Fitting a minibinder to the cell wall-associated polypeptide CWBP200

This site on CWBP200, from Enterobacterales, poses a problem of mixed chemistry. A hydrophobic loop with exposed backbone lies beside polar helices, with lysines and arginines around the edge. An 80-residue binder has to cover the nonpolar surface without stranding the polar groups.

Target sequence: MHADRVANPLRFQGQYFDAETGLHYNRYRYYDPQTGSYISQDPIGLAGGVNPYAYVNNPVVWIDPIGLAGCASVDADGVLSIKNKFELGSPEDLALRKHVADWNTQIEINGGSMTRQAVTPEMRALATDAANNAKKANPGSYPKGVSPGHTPDVGWGGAIEGPIIPLNSRVNSYIGGATQAVPVGTTYSKVVLV

Starting binder: SLSEEEIAQLVEIFMYNYHLDLKEGRILAGIFAKVDAIPAKSEAEGKRLAIERLNEFKEEYSDNEAVVFLIEDYIEKLSR

Here is the predicted structure of the unmutated complex.
């Protein structure tokens, strides 16, 4: 089994076929005049009144489909340790080291600690809009393989507006996957590579 | 095989937990669904067939660095 699943998944109503990915989803469940607009990315039925935190932040439902969740932890001293899986001196290694340095600068600016926080669909939509605006404002900064990198991500206490710094796309996805299992509400005061 | 609800949940997981955009999340969720659907007579055969298929997807999506990276990591997980 390539994806671990212990779940109580939410039902969908209606759907249409997406030929590019081969997936079905209900386009009109994204648009509900009573609860929102097309800004909702809720193919799982979150617009139907279910608690999005119970679904998105519930590790019992889906655990670590790629296998990265064991690559980071926060200890009793508040140190977030991230395993550096990239070869020393590689472009990914250099980008990860710079990103961690920038992240630690933001922790200091925020008073010496930050908190892993829940990310609602609205927060994610706003963060995505901010990332898209950063690319529009500086298109030459985002060649192939470079993504807009919230520093840190909003799920780690970062602001929706940023800072957003160009970040190697492999590193960006690695950090997301590596840190996903750290519980919402965890405070931390430093990020280190191990 | 994965249900439509499970596939939609995977899209959310990839977007939220792996910092992917919607198109990338849909790509990876679709890849998972297709690999999960591979019939196999044993775990070892299933892993071998999954890795073979994943290498094909890696070629198909070679222009997307995040997708390629996550496919590579998934292959590594299956190889353990």

All structures and effects on binding here are computed, not measured, and each outcome reflects how a structure prediction model rates the interface. Every trial makes substitutions in the binder and is compared with the incumbent, the best design so far.

1. What does Gln9→Met/Tyr18→Phe do? Both sit in helix 1: Gln9 lies against target Trp62, while Tyr18 packs on target Pro65, Ile66 and Gly177 and hydrogen-bonds to Gln180 and the Ile66 backbone. Predicted affinity decreases sharply, and the starting design stays. No reliable pose emerges. Losing the hydroxyl may leave polar target groups unpartnered, though the methionine could share the blame.

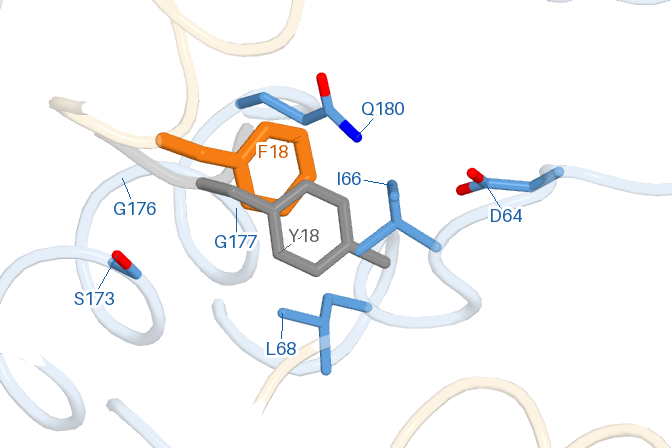
Tyr18→Phe near target Asp64, Ile66, Ser173 and Gln180, with the old side chain gray, the new one orange and the target blue. Each close-up shows one of several predicted models, with close polar atoms joined by dashes; only those that persist from model to model count as bonds in the text.

2. How does Ser42→Gly/Tyr74→Lys fare? Ser42, in a loop, has no lasting target contact, and Tyr74 in helix 4 rests on target Ile66. Predicted binding is improved, making this the incumbent. In a shifted pose, Lys74 still packs on Ile66 and adds a hydrogen bond to the target's Pro65 backbone. Lysine's hydrocarbon stem and amine tip plausibly suit this loop, although an indirect contribution from Gly42 remains possible.

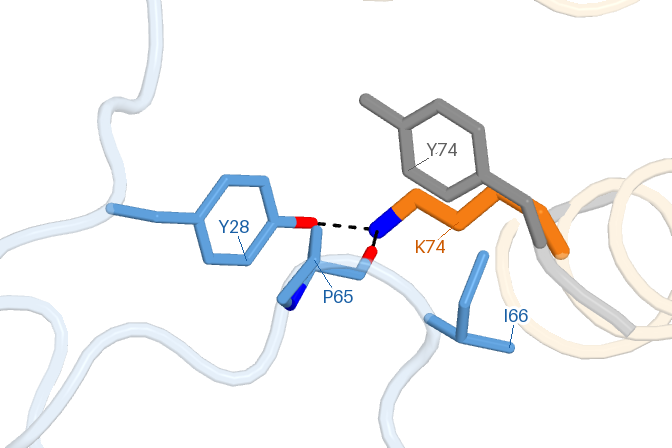
Tyr74→Lys by target Tyr28, Pro65 and Ile66, with the old binder laid onto the new pose.

3. What follows from Glu65→Asp/Asp73→Glu in helix 4? Glu65 touches target Gly145 and pairs with Arg170; Asp73 touches target Ile66 and pairs with Lys85. Predicted affinity increases, and both substitutions are carried forward. Asp65 now forms its salt bridge with target Lys144, while Glu73 keeps Lys85 and packs on Leu68. The charges are the same, so reach probably matters, but the two effects cannot be separated.

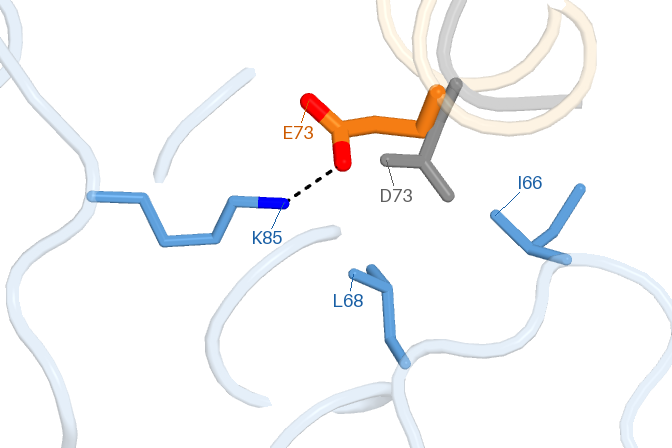
Asp73→Glu beside target Ile66, Leu68 and Lys85.

4. What about Leu10→Arg/Ile13→Val in helix 1? Both original residues pack on target Pro65, and Ile13 also meets Ile63. Predicted binding is essentially unchanged, so the incumbent stays. Arg10 finds no steady partner, and Val13 keeps only Pro65. This edge of the hydrophobic patch appears forgiving.

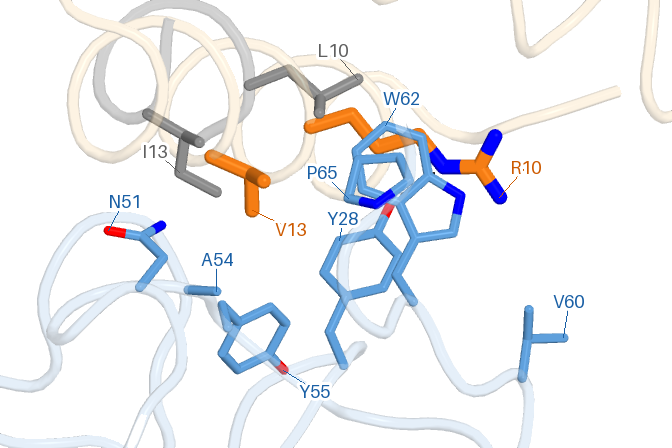
Leu10→Arg/Ile13→Val near target Tyr28, Trp62 and Pro65.

5. How does the interface respond to Leu20→His/Phe69→Asp? Leu20, in a loop, grazes target Ser173, and Phe69 in helix 4 packs against target Phe86, Arg170 and Tyr174. The variant ranks much worse and is dropped. It has no dependable pose to inspect. A small carboxylate probably cannot replace a ring among aromatic neighbors, even with an arginine nearby, but His20 may also contribute.

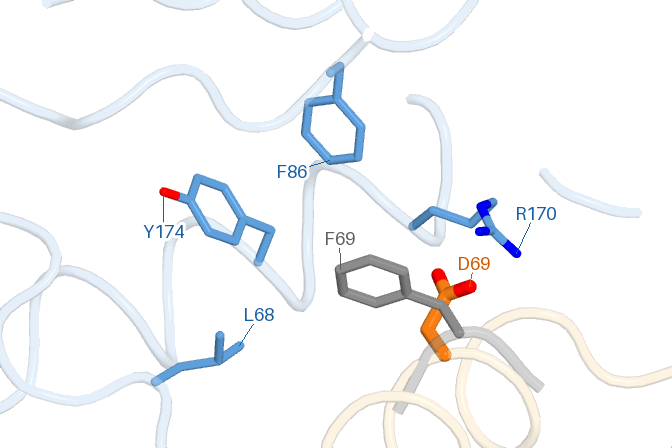
Phe69→Asp, laid onto the earlier pose, near target Phe86, Arg170 and Tyr174.

6. Where does Gln9→Met/Phe69→Gln lead? Gln9 has no stable contact in the incumbent, whereas Phe69 fills the target's Phe86, Arg170 and Tyr174 pocket. Predicted affinity is far lower, and neither substitution is kept. Met9 reaches target Tyr25. Gln69 touches Phe86 and hydrogen-bonds to Arg170 but loses Tyr174, and binder His19 loses a hydrogen bond to target Asn172. A polar contact seems a poor trade for aromatic packing, though Met9 is not cleared.

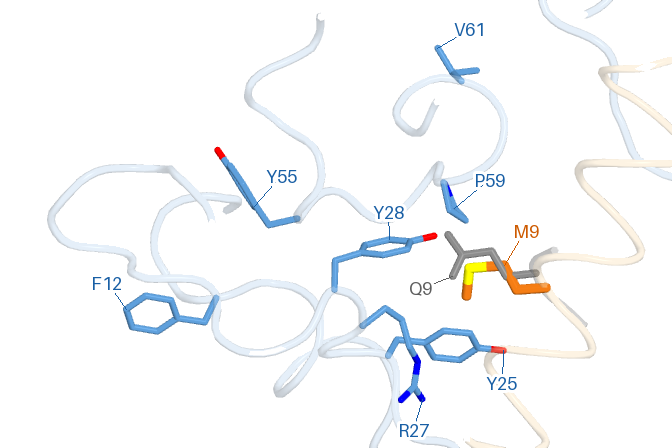
Gln9→Met among target Tyr25, Arg27 and Tyr28.

7. What is the effect of Phe69→Met/Lys74→Arg? Phe69 occupies that pocket, while Lys74 packs on target Pro65 and Ile66 and hydrogen-bonds to the backbone of Ile44 and Pro65. Predicted binding is greatly reduced, leaving the incumbent in place. Met69 touches target Arg170, Ser173 and Tyr174 but misses Phe86. Arg74 keeps only the Ile66 contact, and binder His19 loses its hydrogen bonds to target Asn172. Preserving hydrophobicity and charge is apparently not enough when shape changes.

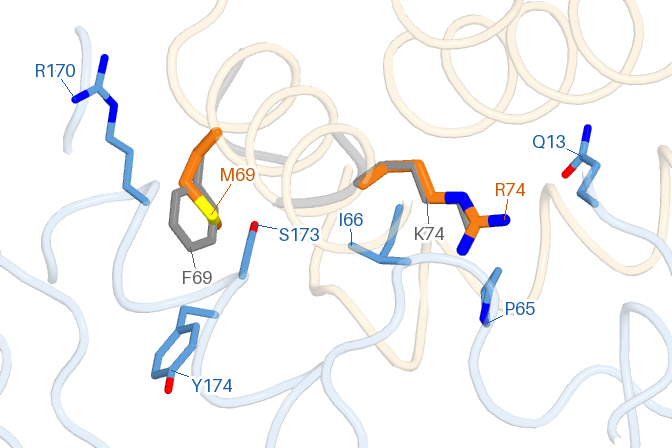
Phe69→Met/Lys74→Arg near target Pro65, Ile66, Arg170 and Tyr174, with the old binder laid onto the new pose.

8. How does Tyr18→His/Ala66→Met compare? Tyr18 now hydrogen-bonds to target Asp64, Gln180 and Ser173 while packing across the hydrophobic loop; Ala66 in helix 4 touches target Ser169. The variant ranks about level and is not adopted. His18 retains contact with target Ile66 and makes further hydrogen bonds to Ser173, while Met66 extends to Arg170. A polar ring may succeed in standing in for tyrosine, or the methionine may offset a loss.

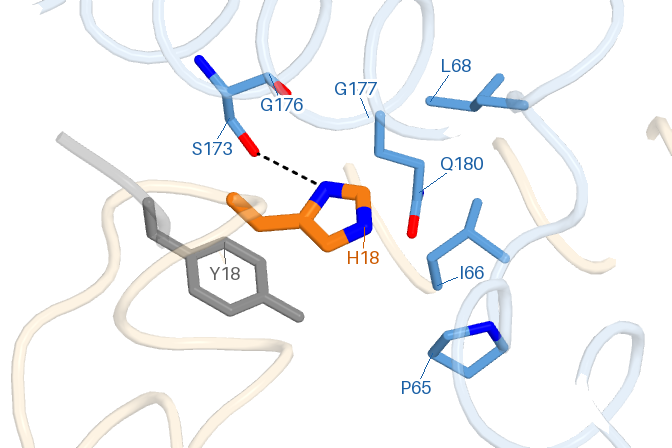
Tyr18→His near target Pro65, Ile66, Ser173 and Gln180.

9. What comes of Asp36→Glu/Leu78→Ile? Asp36 in helix 2 forms a salt bridge with target Arg27, and Leu78 in helix 4 rests on target Ile44. Predicted affinity hardly moves, and the incumbent holds. Neither new residue keeps a steady contact, which suggests that these peripheral interactions contribute little.

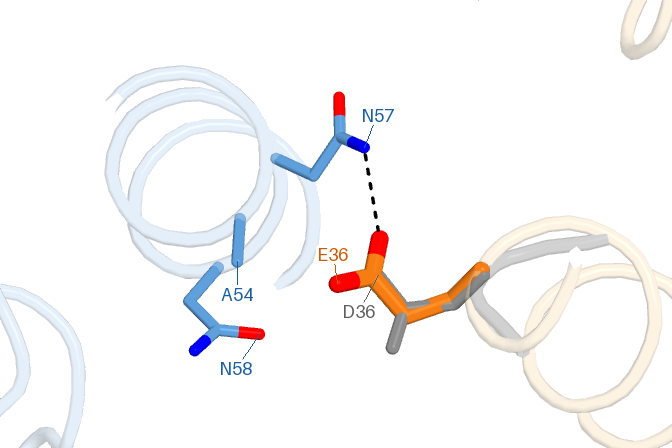
Asp36→Glu near target Ala54, Asn57 and Asn58, with the old binder laid onto the new pose.

10. What happens with Phe32→Leu/Phe69→Pro? Phe32 in helix 2 covers target Leu46, Pro65 and Ile66, and Phe69 sits in its pocket. The variant is markedly inferior by the score and is discarded. Leu32 touches only target Pro65, and Pro69 only Arg170. Both patches lose packing, and proline may also distort helix 4, so either substitution could be responsible.

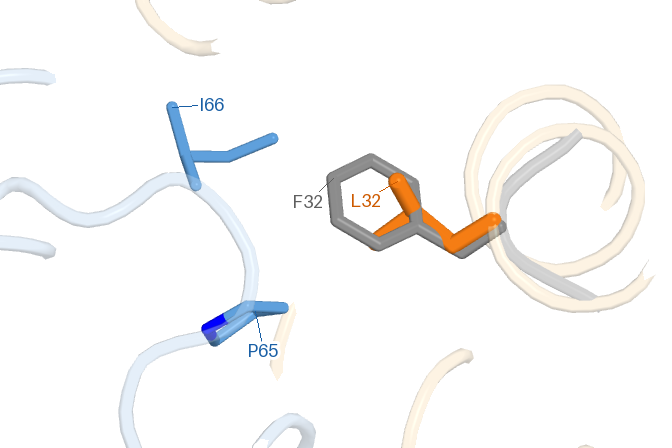
Phe32→Leu beside target Pro65 and Ile66, with the old binder laid onto the new pose.

11. And Phe69→Val/Lys74→Gln? Phe69 spans target Phe86, Arg170 and Tyr174, and Lys74 bonds to the backbone of target Ile44 and Pro65. Predicted affinity decreases steeply, so the incumbent remains. The model cannot place this variant with confidence. Valine is probably too short to span the pocket, and glutamine may not reproduce lysine's bonds.

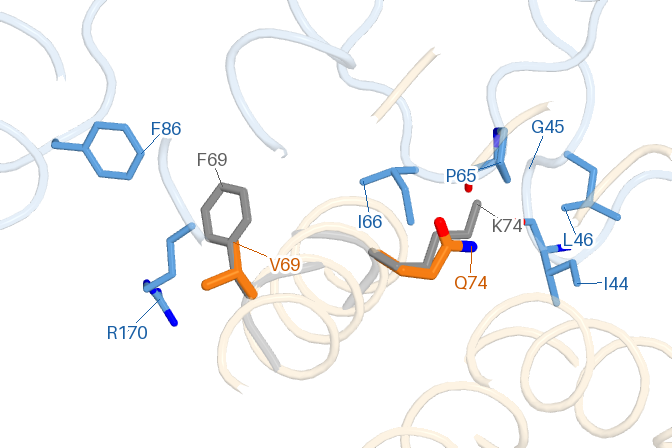
Phe69→Val/Lys74→Gln, laid onto the earlier pose, near target Ile44, Pro65, Phe86 and Arg170.

12. How does Asp36→Asn/Leu78→Met rank? The original residues contact target Arg27 and Ile44, respectively. Predicted binding is about the same, and the pair is not retained. Asn36 gives up the salt bridge and touches target Leu46, while Met78 stays on Ile44. As in trial 9, the salt bridge looks dispensable.

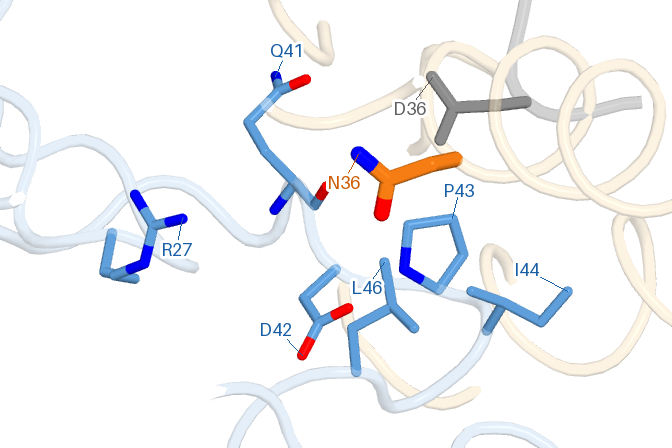
Asp36→Asn near target Arg27, Ile44 and Leu46.

13. What results from Asp63→Glu/Glu76→Arg? Asp63, in a loop, only brushes target Lys144, as Glu76 in helix 4 does target Lys85. Predicted affinity is comparable, and the incumbent stands. Glu63 remains marginal, while Arg76 brings a positive charge near Lys85. Solvent may soften that repulsion, or new contacts from binder Leu2 and Glu6 to target Trp62 may compensate.

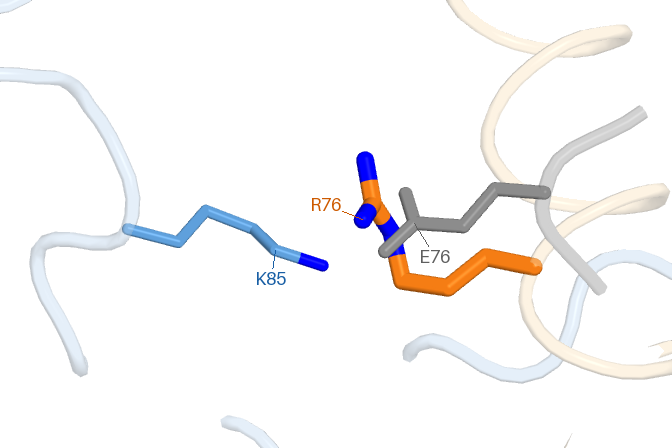
Glu76→Arg beside target Lys85.

14. How is binding affected by Leu20→Tyr/Glu72→Tyr? Leu20 lightly touches target Ser173, and Glu72 in helix 4 forms a salt bridge with target Arg170. Predicted binding is severely reduced, and the variant is set aside. Without a trustworthy pose, the cause is uncertain. The lost charge pair may matter, as may crowding at position 20, which also receives a ring in trial 5.

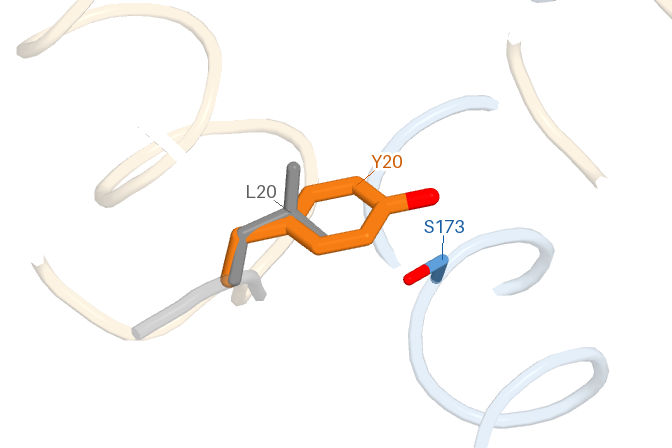
Leu20→Tyr, laid onto the earlier pose, beside target Ser173.

15. What does Gln9→Phe/Leu70→Phe change? Gln9 lacks a steady partner, while Leu70 in helix 4 packs on target Ile66 and Ser173. The variant ranks far worse and is not kept. Phe9 reaches target Trp62 and Phe70 retains leucine's partners, but the pose shifts and binder His19 loses a hydrogen bond to target Asn172. Added bulk may unseat the binder, though the contacts do not fully explain so large a drop.

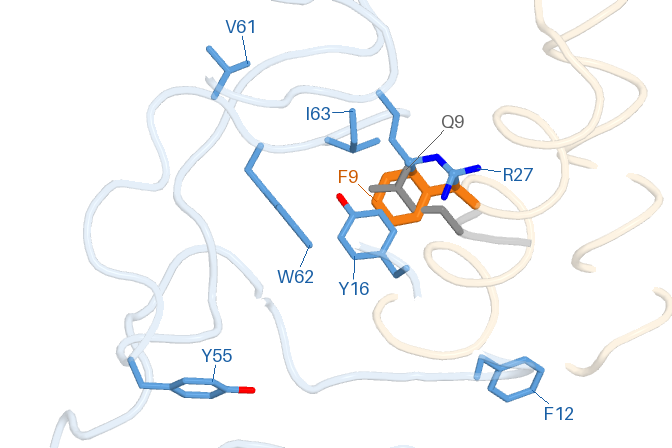
Gln9→Phe near target Arg27, Trp62 and Ile63.

The best design is the incumbent from trial 3, carrying Ser42→Gly/Glu65→Asp/Asp73→Glu/Tyr74→Lys. Its predicted affinity is far higher than that of the starting design, and its interface is modelled with confidence.

Final binder: SLSEEEIAQLVEIFMYNYHLDLKEGRILAGIFAKVDAIPAKGEAEGKRLAIERLNEFKEEYSDNDAVVFLIEEKIEKLSR

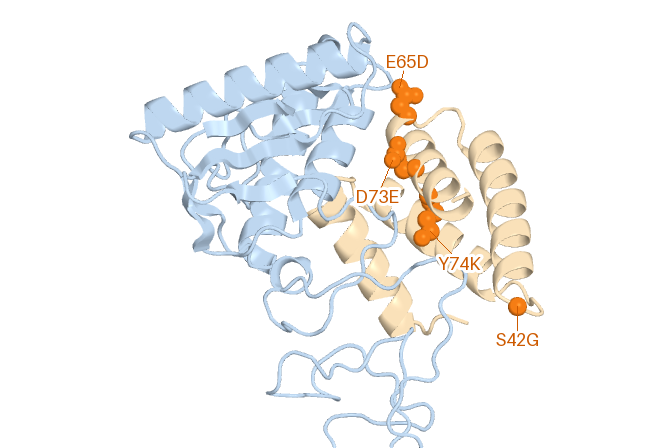
The final complex, with the target pale blue, the binder pale orange and the side chains that differ from the start as orange spheres.

The predictions favor a hydrophobic cover over target Pro65 and Ile66, supplied by binder Phe14, Tyr18, Phe32 and Leu70, with a polar ring at position 18. They also favor phenylalanine at binder position 69, against target Phe86, Arg170 and Tyr174. Every replacement tried there accompanies a large predicted loss, although none is tested alone.

Around this core, the favored design uses Lys74 to bond with the target backbone, and Asp65, Glu72 and Glu73 to meet target Lys144, Arg170 and Lys85. Binder Asn17 and His19, never substituted, hydrogen-bond to target Gln180 and Asn172. Binder positions 10, 13, 36, 63, 76 and 78 appear tolerant of the changes tried. On the evidence of paired substitutions, the predictions argue against removing the ring at 69, stripping the polar group from 18, placing rings at 20 or 70, or adding hydrophobic bulk at 9.